# Mutational analysis of a nanobody designed against a UPF0102 protein

The target was the UPF0102 protein SAMN06296427_10388 from Flavobacteriia. The modelled binding site lay mainly on a helix near its N-terminus and a neighbouring strand near its C-terminus.

Target sequence: MASHNDFGKEAEVFAAQYLVKNNYKILDKNYRFGKAEIDIIAIDESKNELVIVEVKSLFSDNLKNPEESVNKAKRKLLIKAADEYITSNSILLETRFDIISLVIQHSEWKINHIRNAFMAYE

Starting nanobody (VHH) sequence: DVQLVESGGGLVQAGGSLRLSCAASGFTFDNIADYWGRQAPGKGREWVSGIFVSDGETAYASSVKGRFTISRDNAKNTLYLQMNNLKPEDTALYYCAKVVFEEDSPGEYTVRFYWGQGTQVTVSS

Computed backbone of the complex, before any changes:
């Protein structure tokens, strides 16, 4: 339990640091609105976009597509929370939804950044 | 070669304090974080604390939060761990690490760790 919880926290930390290294500005982490929680809210400064990031962490090689791991109910919650954040902070940037996955394979941690993993209209 | 050398370990009574240092040399890449980890006899390696280069934020394992403080002196390229209110269960070999993202292809990275050889901390009851 403690090691599993520690791995999940490390995944979110590595995702945030990956984003900063790649010219993103972190605006908020673990933003909550009702039942919804957004792992990371950032600005992609190279494209001037607001990015809503879901972090996925896996203990073993999982061959499932990370995009399919964010089901329709989860997507609706993320969209609702993003809309509240945008409205409350008067954000005028275009919004993008990304997935960052971290997987341990053969004692190595792999980071995969999937841009535009799903659309707000879907 | 990149070398990380830990120092400051030793024998201390429960309730005591120690300050560990980690000096880096031969370093030729940008890291994204510095870690402390530990390994008690007969147990696996446990993450203890981290400090992040981009914003200086720190994180701690629940077992040490409030007692240990990580810090870094960028001018000296030296990482520190201040350990207060030590307990017998803190007895372990303490390692530092530098964490690097290595890009394999666009959007795909490997997280690589460069570890030191460790310094022994022994807490007597």
């Amino acid at each position: 339990m403690a090691s599993h919880n520690d791995f999940g926290k490390e995944a979110e930390v590595f995702a945030a640091q990956y984003l900063v290294k790649n010219n993103y500005k972190i605006l908020d982490k673990n933003y909550r609105f009702g039942k919804a929680e957004i792992d990371i809210i950032a600005i992609d400064e190279s494209k001037n976009e607001l990015v809503i990031v879901e972090v996925k962490s896996l203990f073993s090689d999982n061959l499932k597509n990370p995009e399919e791991s964010v089901n329709k109910a989860k997507r609706k919650l993320l969209i609702k929370a993003a809309d509240e954040y945008i409205t409350s902070n008067s954000i005028l940037l275009e919004t993008r939804f990304d997935i960052i996955s971290l997987v341990i394979q053969h004692s190595e941690w792999k980071i995969n950044h999937i841009r535009n993993a799903f659309m707000a209209y879907e | 070669d990149v070398q990380l050398v830990e120092s400051g370990g030793g024998l201390v009574q429960a309730g005591g304090s120690l300050r560990l240092s980690c000096a880096a040399s031969g370093f030729t890449f940008d890291n994204i974080a510095d870690y402390w980890g530990r390994q008690a006899p007969g147990k696996g390696r446990e993450w203890v604390s981290g400090i992040f280069v981009s914003d200086g934020e720190t994180a701690y394992a629940s077992s040490v939060k409030g007692r240990f403080t990580i810090s870094r002196d960028n001018a000296k390229n030296t990482l520190y761990l201040q350990m207060n209110n030590l307990k017998p269960e803190d007895t372990a070999l303490y390692y530092c690490a530098k964490v690097v993202f290595e890009e394999d292809s666009p959007g795909e990275y490997t997280v690589r760790f460069y570890w030191g050889q460790g310094t022994q901390v022994t807490v007597s009851s």

All structures and effects on binding were computational predictions rather than measurements. Numbering ran sequentially along each chain, and residues belong to the nanobody unless marked as the target's. Each mutant was built from, and compared with, the best design up to that point, termed the working design.

Initially, CDR1 and CDR2 rested on the target helix, while CDR3 reached the same helix and paired with the strand through backbone hydrogen bonds.

## D104→Y

D104 in CDR3 only grazed target K110. With tyrosine there, predicted affinity decreased. The mutant could not be placed reliably on the target, which so marginal a contact did not explain.

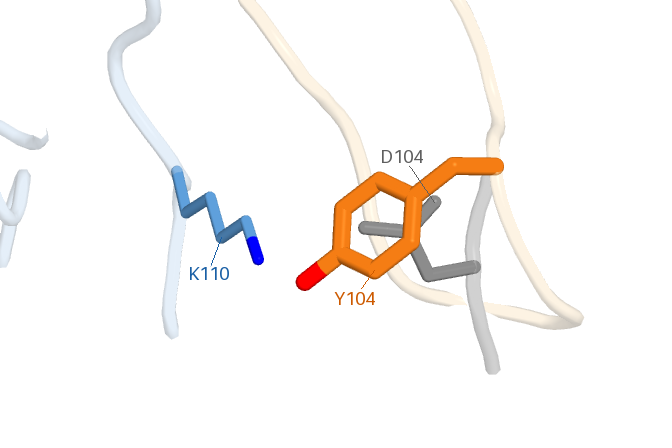
D104→Y beside target K110, with the old side chain in gray, the new one in orange and the target in blue. Only one of the repeated predictions is pictured each time, with dashes for its possible hydrogen bonds; the discussion ignores those that don't recur across predictions.

## Y35→F

Y35 in CDR1 lay against target F14. Phenylalanine made a poorer predicted binder, with no dependable binding mode. Since only the hydroxyl was removed, that group presumably mattered, although the starting contacts did not show how.

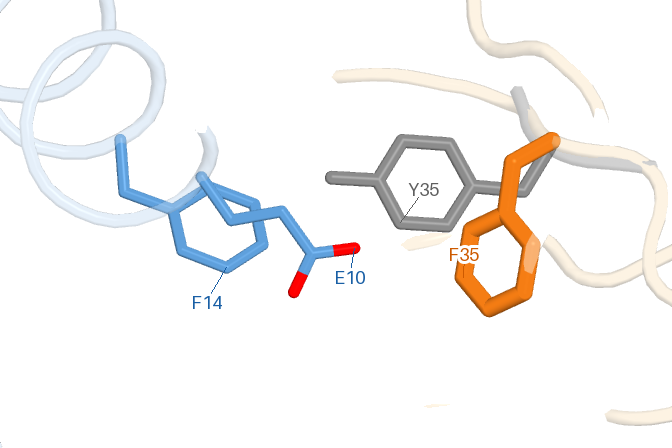
Y35→F, superposed on the earlier design's pose, with target E10 and F14.

## F52→N

F52 in CDR2 covered target V13 and Q17, a helical turn apart. Asparagine was predicted to weaken binding. No well-defined complex emerged, plausibly because a short polar side chain could not cover this patch.

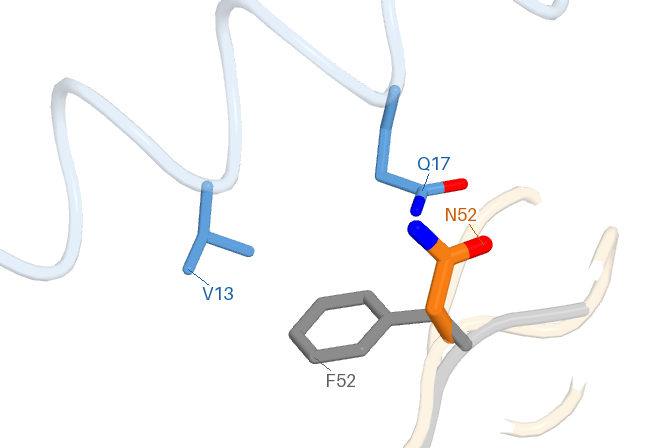
F52→N, overlaid on the earlier design's pose, with target V13 and Q17.

## F52→I

Isoleucine next replaced the same ring over target V13 and Q17. This mutant was expected to be a weaker binder, and its placement was also uncertain. Hydrophobicity alone therefore seemed insufficient, suggesting a need for the ring's size or flat face.

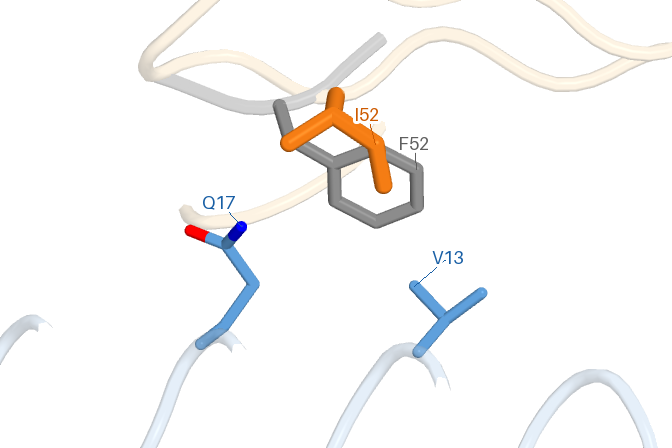
F52→I with target V13 and Q17.

## G107→D

G107 in CDR3 shared a backbone hydrogen bond with target H113. Aspartate increased predicted affinity greatly, and the mutant became the working design. D107 kept that bond, settled against target H113 and formed a salt bridge with target R115. The gain probably came from adding a complementary charge where the backbone was already anchored.

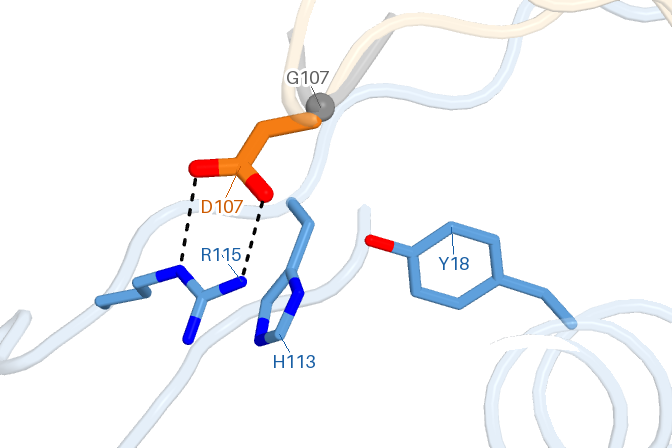
G107→D with target Y18, H113 and R115.

## Y109→R

Y109 in CDR3 contacted target Y18 and I111, hydrogen-bonded to target N22 and paired with the backbone of target I111. Arginine gave a far poorer predicted binder, for which no reliable complex was obtained. The tyrosine had bridged helix and strand, and a flexible, charged side chain likely suited that largely hydrophobic junction badly.

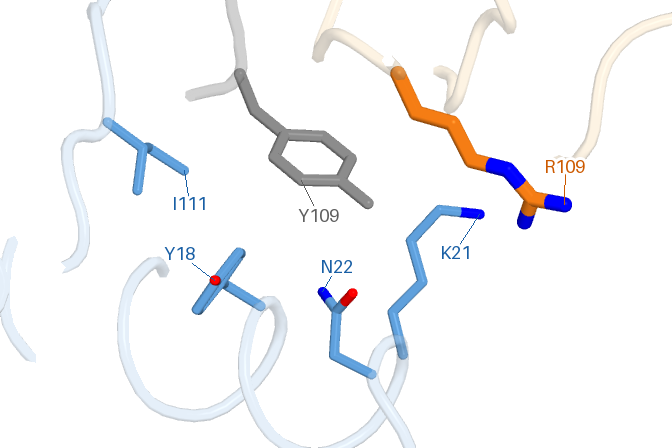
Y109→R, superposed on the earlier design's pose, with target Y18, K21, N22 and I111.

## D55→L

D55 in CDR2 had no persistent contact with the target. Leucine was predicted to strengthen binding and was carried forward. L55 rested on target A16 and Q17, while S54 exchanged its hydrogen bond to target Q17 for packing against target Q17 and V20. Y35 lost contact with target F14. Broader nonpolar coverage of the helix apparently outweighed the losses.

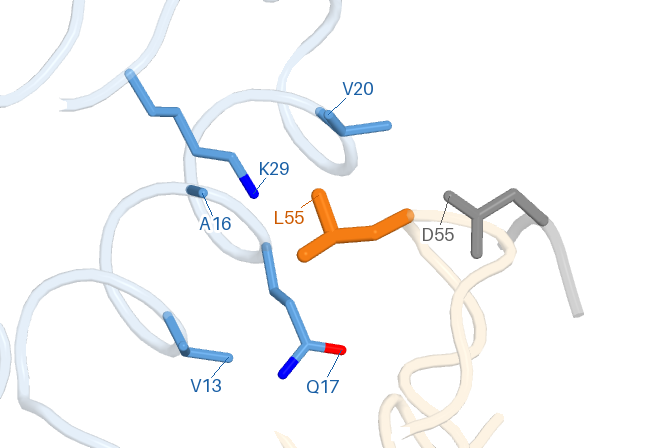
D55→L, with the old binder overlaid on the new pose, beside target V13, A16, Q17, V20 and K29.

## F101→I

F101 in CDR3 sat among target F14, Q17, Y18 and I111. Predicted affinity decreased with isoleucine. I101 touched target Y18, K21 and I111 but no longer reached target F14 or Q17. Although I32 and Y35 gained helix contacts, F52 parted from target Q17 and D107 from target H113. The smaller, β-branched side chain may thus have shifted the wider interface.

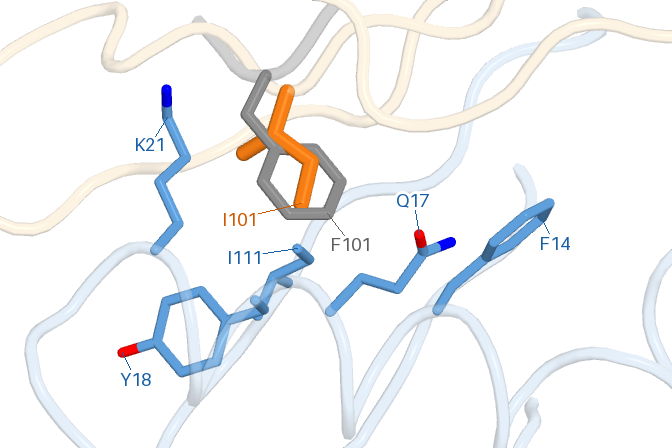
F101→I with target F14, Q17, Y18, K21 and I111.

## S54→Y

S54 in CDR2 now lay against target Q17 and V20. The tyrosine mutant was a better predicted binder and became the working design. Y54 kept those contacts and extended to target K21, which D30 also came to touch. The backbones of I32, Y54 and L55 gained hydrogen bonds to target Q17, although I32 stopped packing against it. The larger residue probably helped seat both loops around this glutamine.

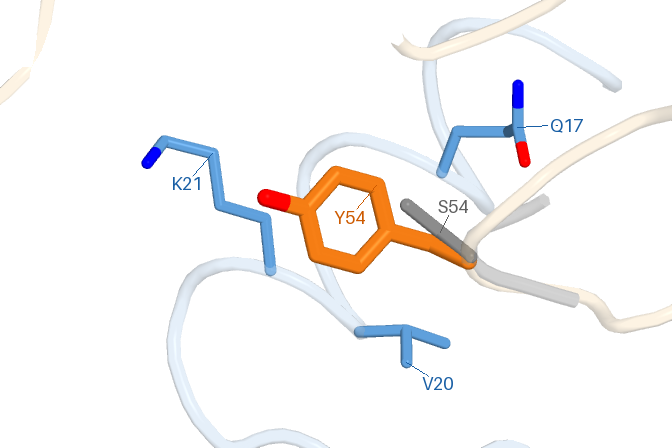
S54→Y with target Q17, V20 and K21.

## V53→L

V53 in CDR2 hydrogen-bonded to target Q17 through its backbone. Leucine left predicted affinity essentially unchanged, so valine stayed. L53 only brushed target Q17, suggesting that neither side chain contributed much directly.

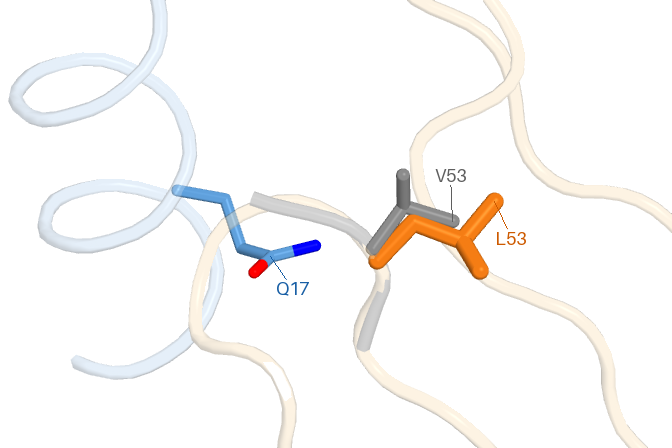
V53→L with target Q17.

## F52→Y

F52, still over target V13 and Q17, was changed to tyrosine. The mutant was expected to bind about equally well and was not adopted. Y52 preserved the same contacts. Together with the earlier asparagine and isoleucine mutants, this pointed to a preference for an aromatic ring.

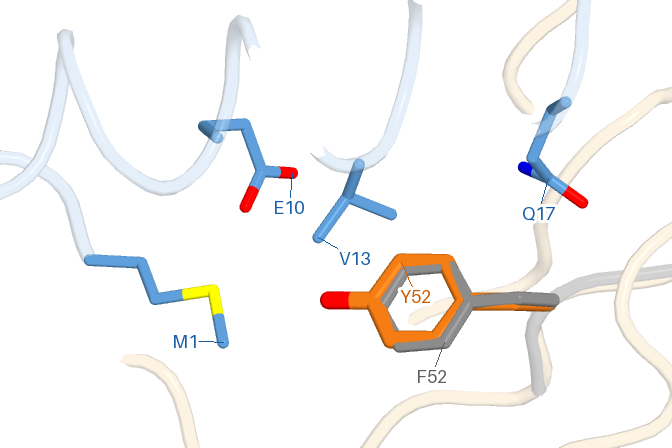
F52→Y with target M1, E10, V13 and Q17.

## F29→S

F29 in CDR1 made no sustained target contact. Serine had no appreciable effect on predicted binding, and the working design stood. S29 likewise stayed clear of the target, which probably accounted for the tolerance.

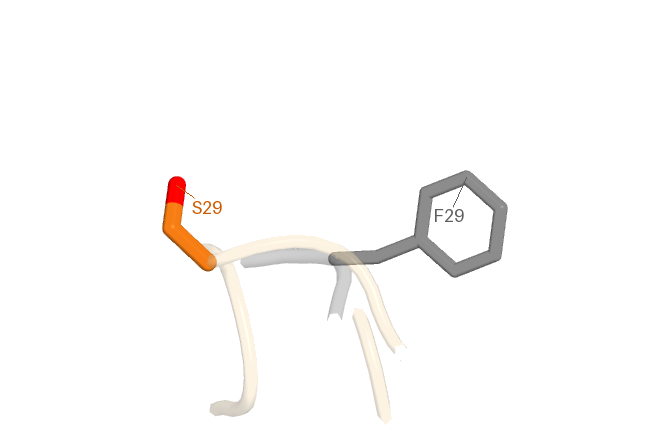
F29→S, with no target residue near enough to be drawn.

## F113→Y

F113 in CDR3 leaned on target F14 and W109. Tyrosine gave a comparable predicted binder and was not retained. Y113 maintained the packing and added hydrogen bonds to target E10 and W109, while R112 gained packing against target E108. The new bonds may merely have repaid the cost of removing water from the hydroxyl.

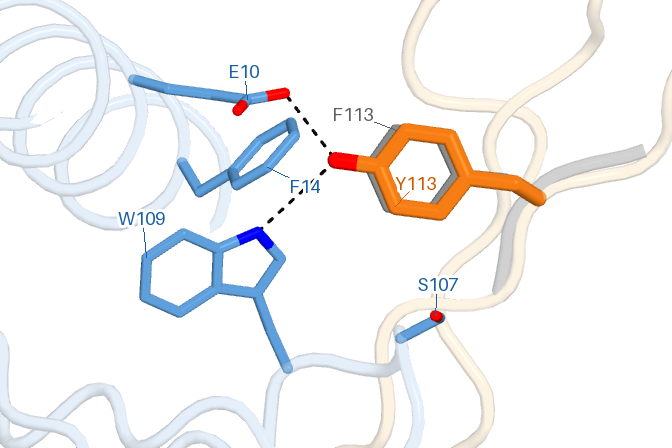
F113→Y with target E10, F14, S107 and W109.

## I32→N

I32 in CDR1 packed against target F14, and its backbone bonded to target Q17. Asparagine was predicted to weaken binding sharply. The backbone bond survived, but N32 did not pack against target F14, and D30 lost its packing with target K21. Y35 and F101 gained contact with target F14, and Y54 a hydrogen bond to target K21, yet these apparently could not replace isoleucine's hydrophobic fit.

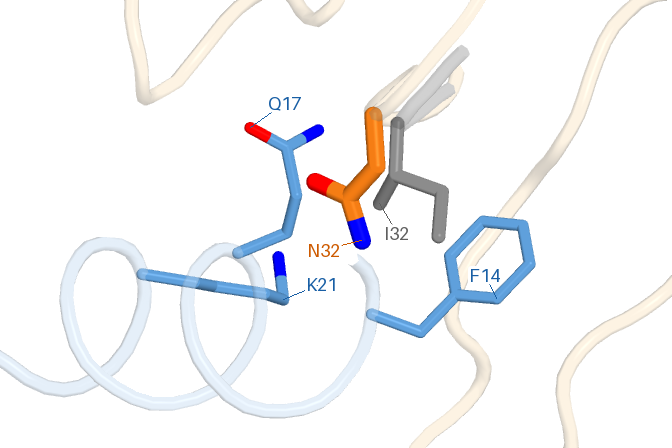
I32→N with target F14, Q17 and K21.

## F101→L

In the working design, F101 now touched target Q17, Y18, K21 and I111. Predicted affinity held roughly steady with leucine, and phenylalanine was kept. L101 contacted only target Y18 and K21. D107 gained packing against target R115, while D30, L55 and Y109 lost some helix contacts. A ring thus seemed dispensable here. Leucine's shape may have fitted better than isoleucine's, although the two were tested in different backgrounds.

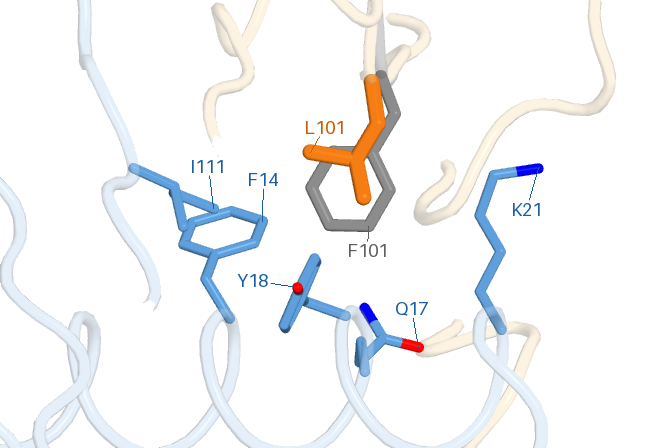
F101→L with target F14, Q17, Y18, K21 and I111.

## Y54→I

Y54 in CDR2 covered target Q17, V20 and K21, with a backbone bond to that glutamine. The isoleucine mutant was expected to be neither a stronger nor a weaker binder, so tyrosine remained. I54 reproduced these contacts, suggesting that nonpolar bulk mattered more than aromaticity. D30 lost its packing and salt bridge with target K21 at little apparent cost.

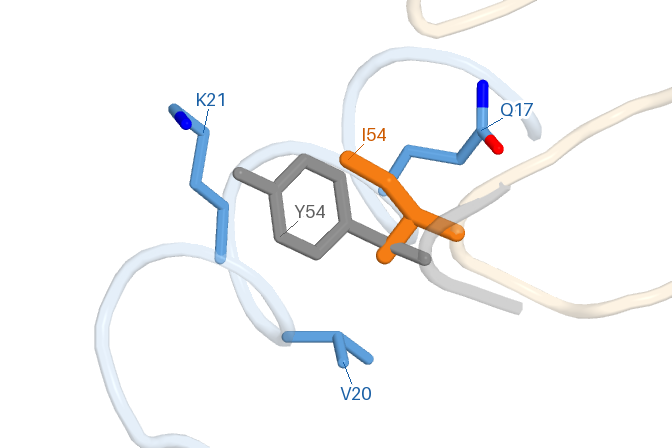
Y54→I with target Q17, V20 and K21.

## I32→R

Arginine was substituted for I32, which still lay against target F14 and bonded to target Q17. Predicted affinity decreased steeply. As with asparagine, the backbone bond persisted but the packing disappeared, and D30 also disengaged from target K21. New contacts of W47 with target E10, and of F52 and F101 with target F14, did not compensate. Both mutants implied that position 32 needed a hydrophobic side chain.

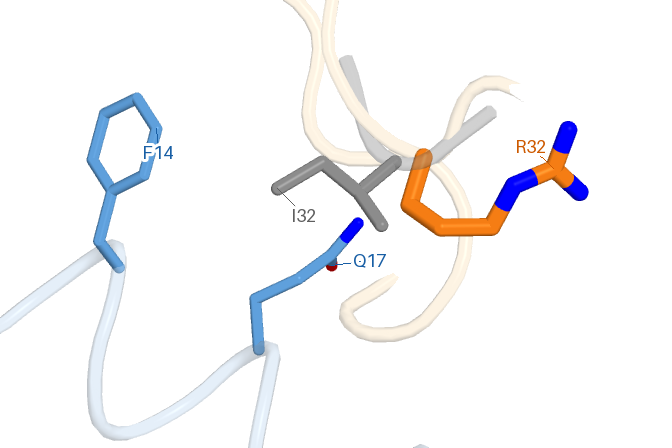
I32→R with target F14 and Q17.

## E108→Q

The nanobody's E108, in CDR3, made only glancing contact with target I111 and N112. Glutamine left predicted binding much the same and was not adopted. Q108 hydrogen-bonded to target N112, but neither this bond nor the original charge appeared decisive.

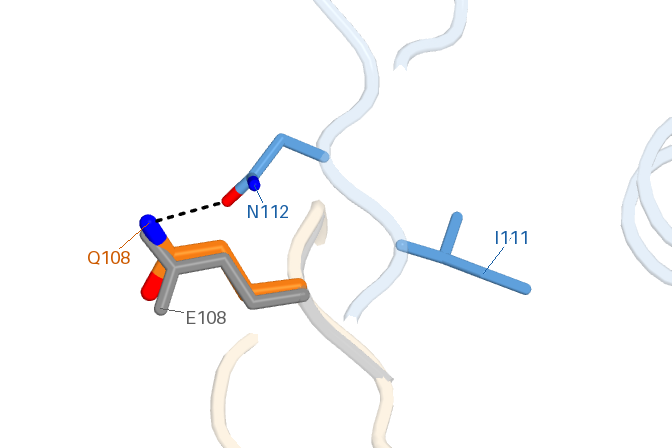
E108→Q with target I111 and N112.

## The final design: S54→Y + D55→L + G107→D

The best design overall combined these three mutations and was a far better predicted binder than the starting nanobody, with a confidently modelled interface.

Final sequence: DVQLVESGGGLVQAGGSLRLSCAASGFTFDNIADYWGRQAPGKGREWVSGIFVYLGETAYASSVKGRFTISRDNAKNTLYLQMNNLKPEDTALYYCAKVVFEEDSPDEYTVRFYWGQGTQVTVSS

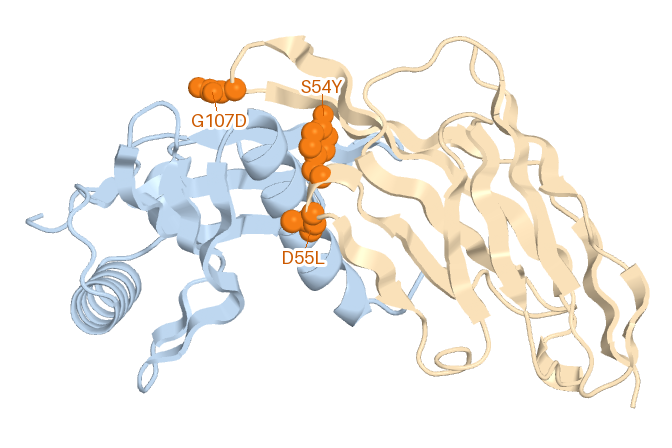
The final complex, with the target in pale blue, the nanobody in pale orange and the side chains that differ from the start as orange spheres.

## What the predictions favoured

Along the target helix, the predictions favoured hydrophobic side chains around a set of backbone hydrogen bonds to target Q17. These included isoleucine at position 32 against target F14, an aromatic ring at 52 over target V13, a bulky residue such as tyrosine or isoleucine at 54 over target V20, and leucine at 55 beside target A16. Between helix and strand, they favoured tyrosine at 109 and either phenylalanine or leucine at 101. Along the strand, the backbones of D107, Y109 and V111 paired with the target, and the aspartate complemented target R115. Either phenylalanine or tyrosine served at 113, against target F14 and W109.

Extra hydrogen bonds from positions 108 and 113 brought no clear predicted benefit. The changes most to be avoided were polar or charged replacements of I32 and arginine in place of Y109, followed by loss of the ring at 52, isoleucine at 101 and, for less evident reasons, Y35→F and D104→Y.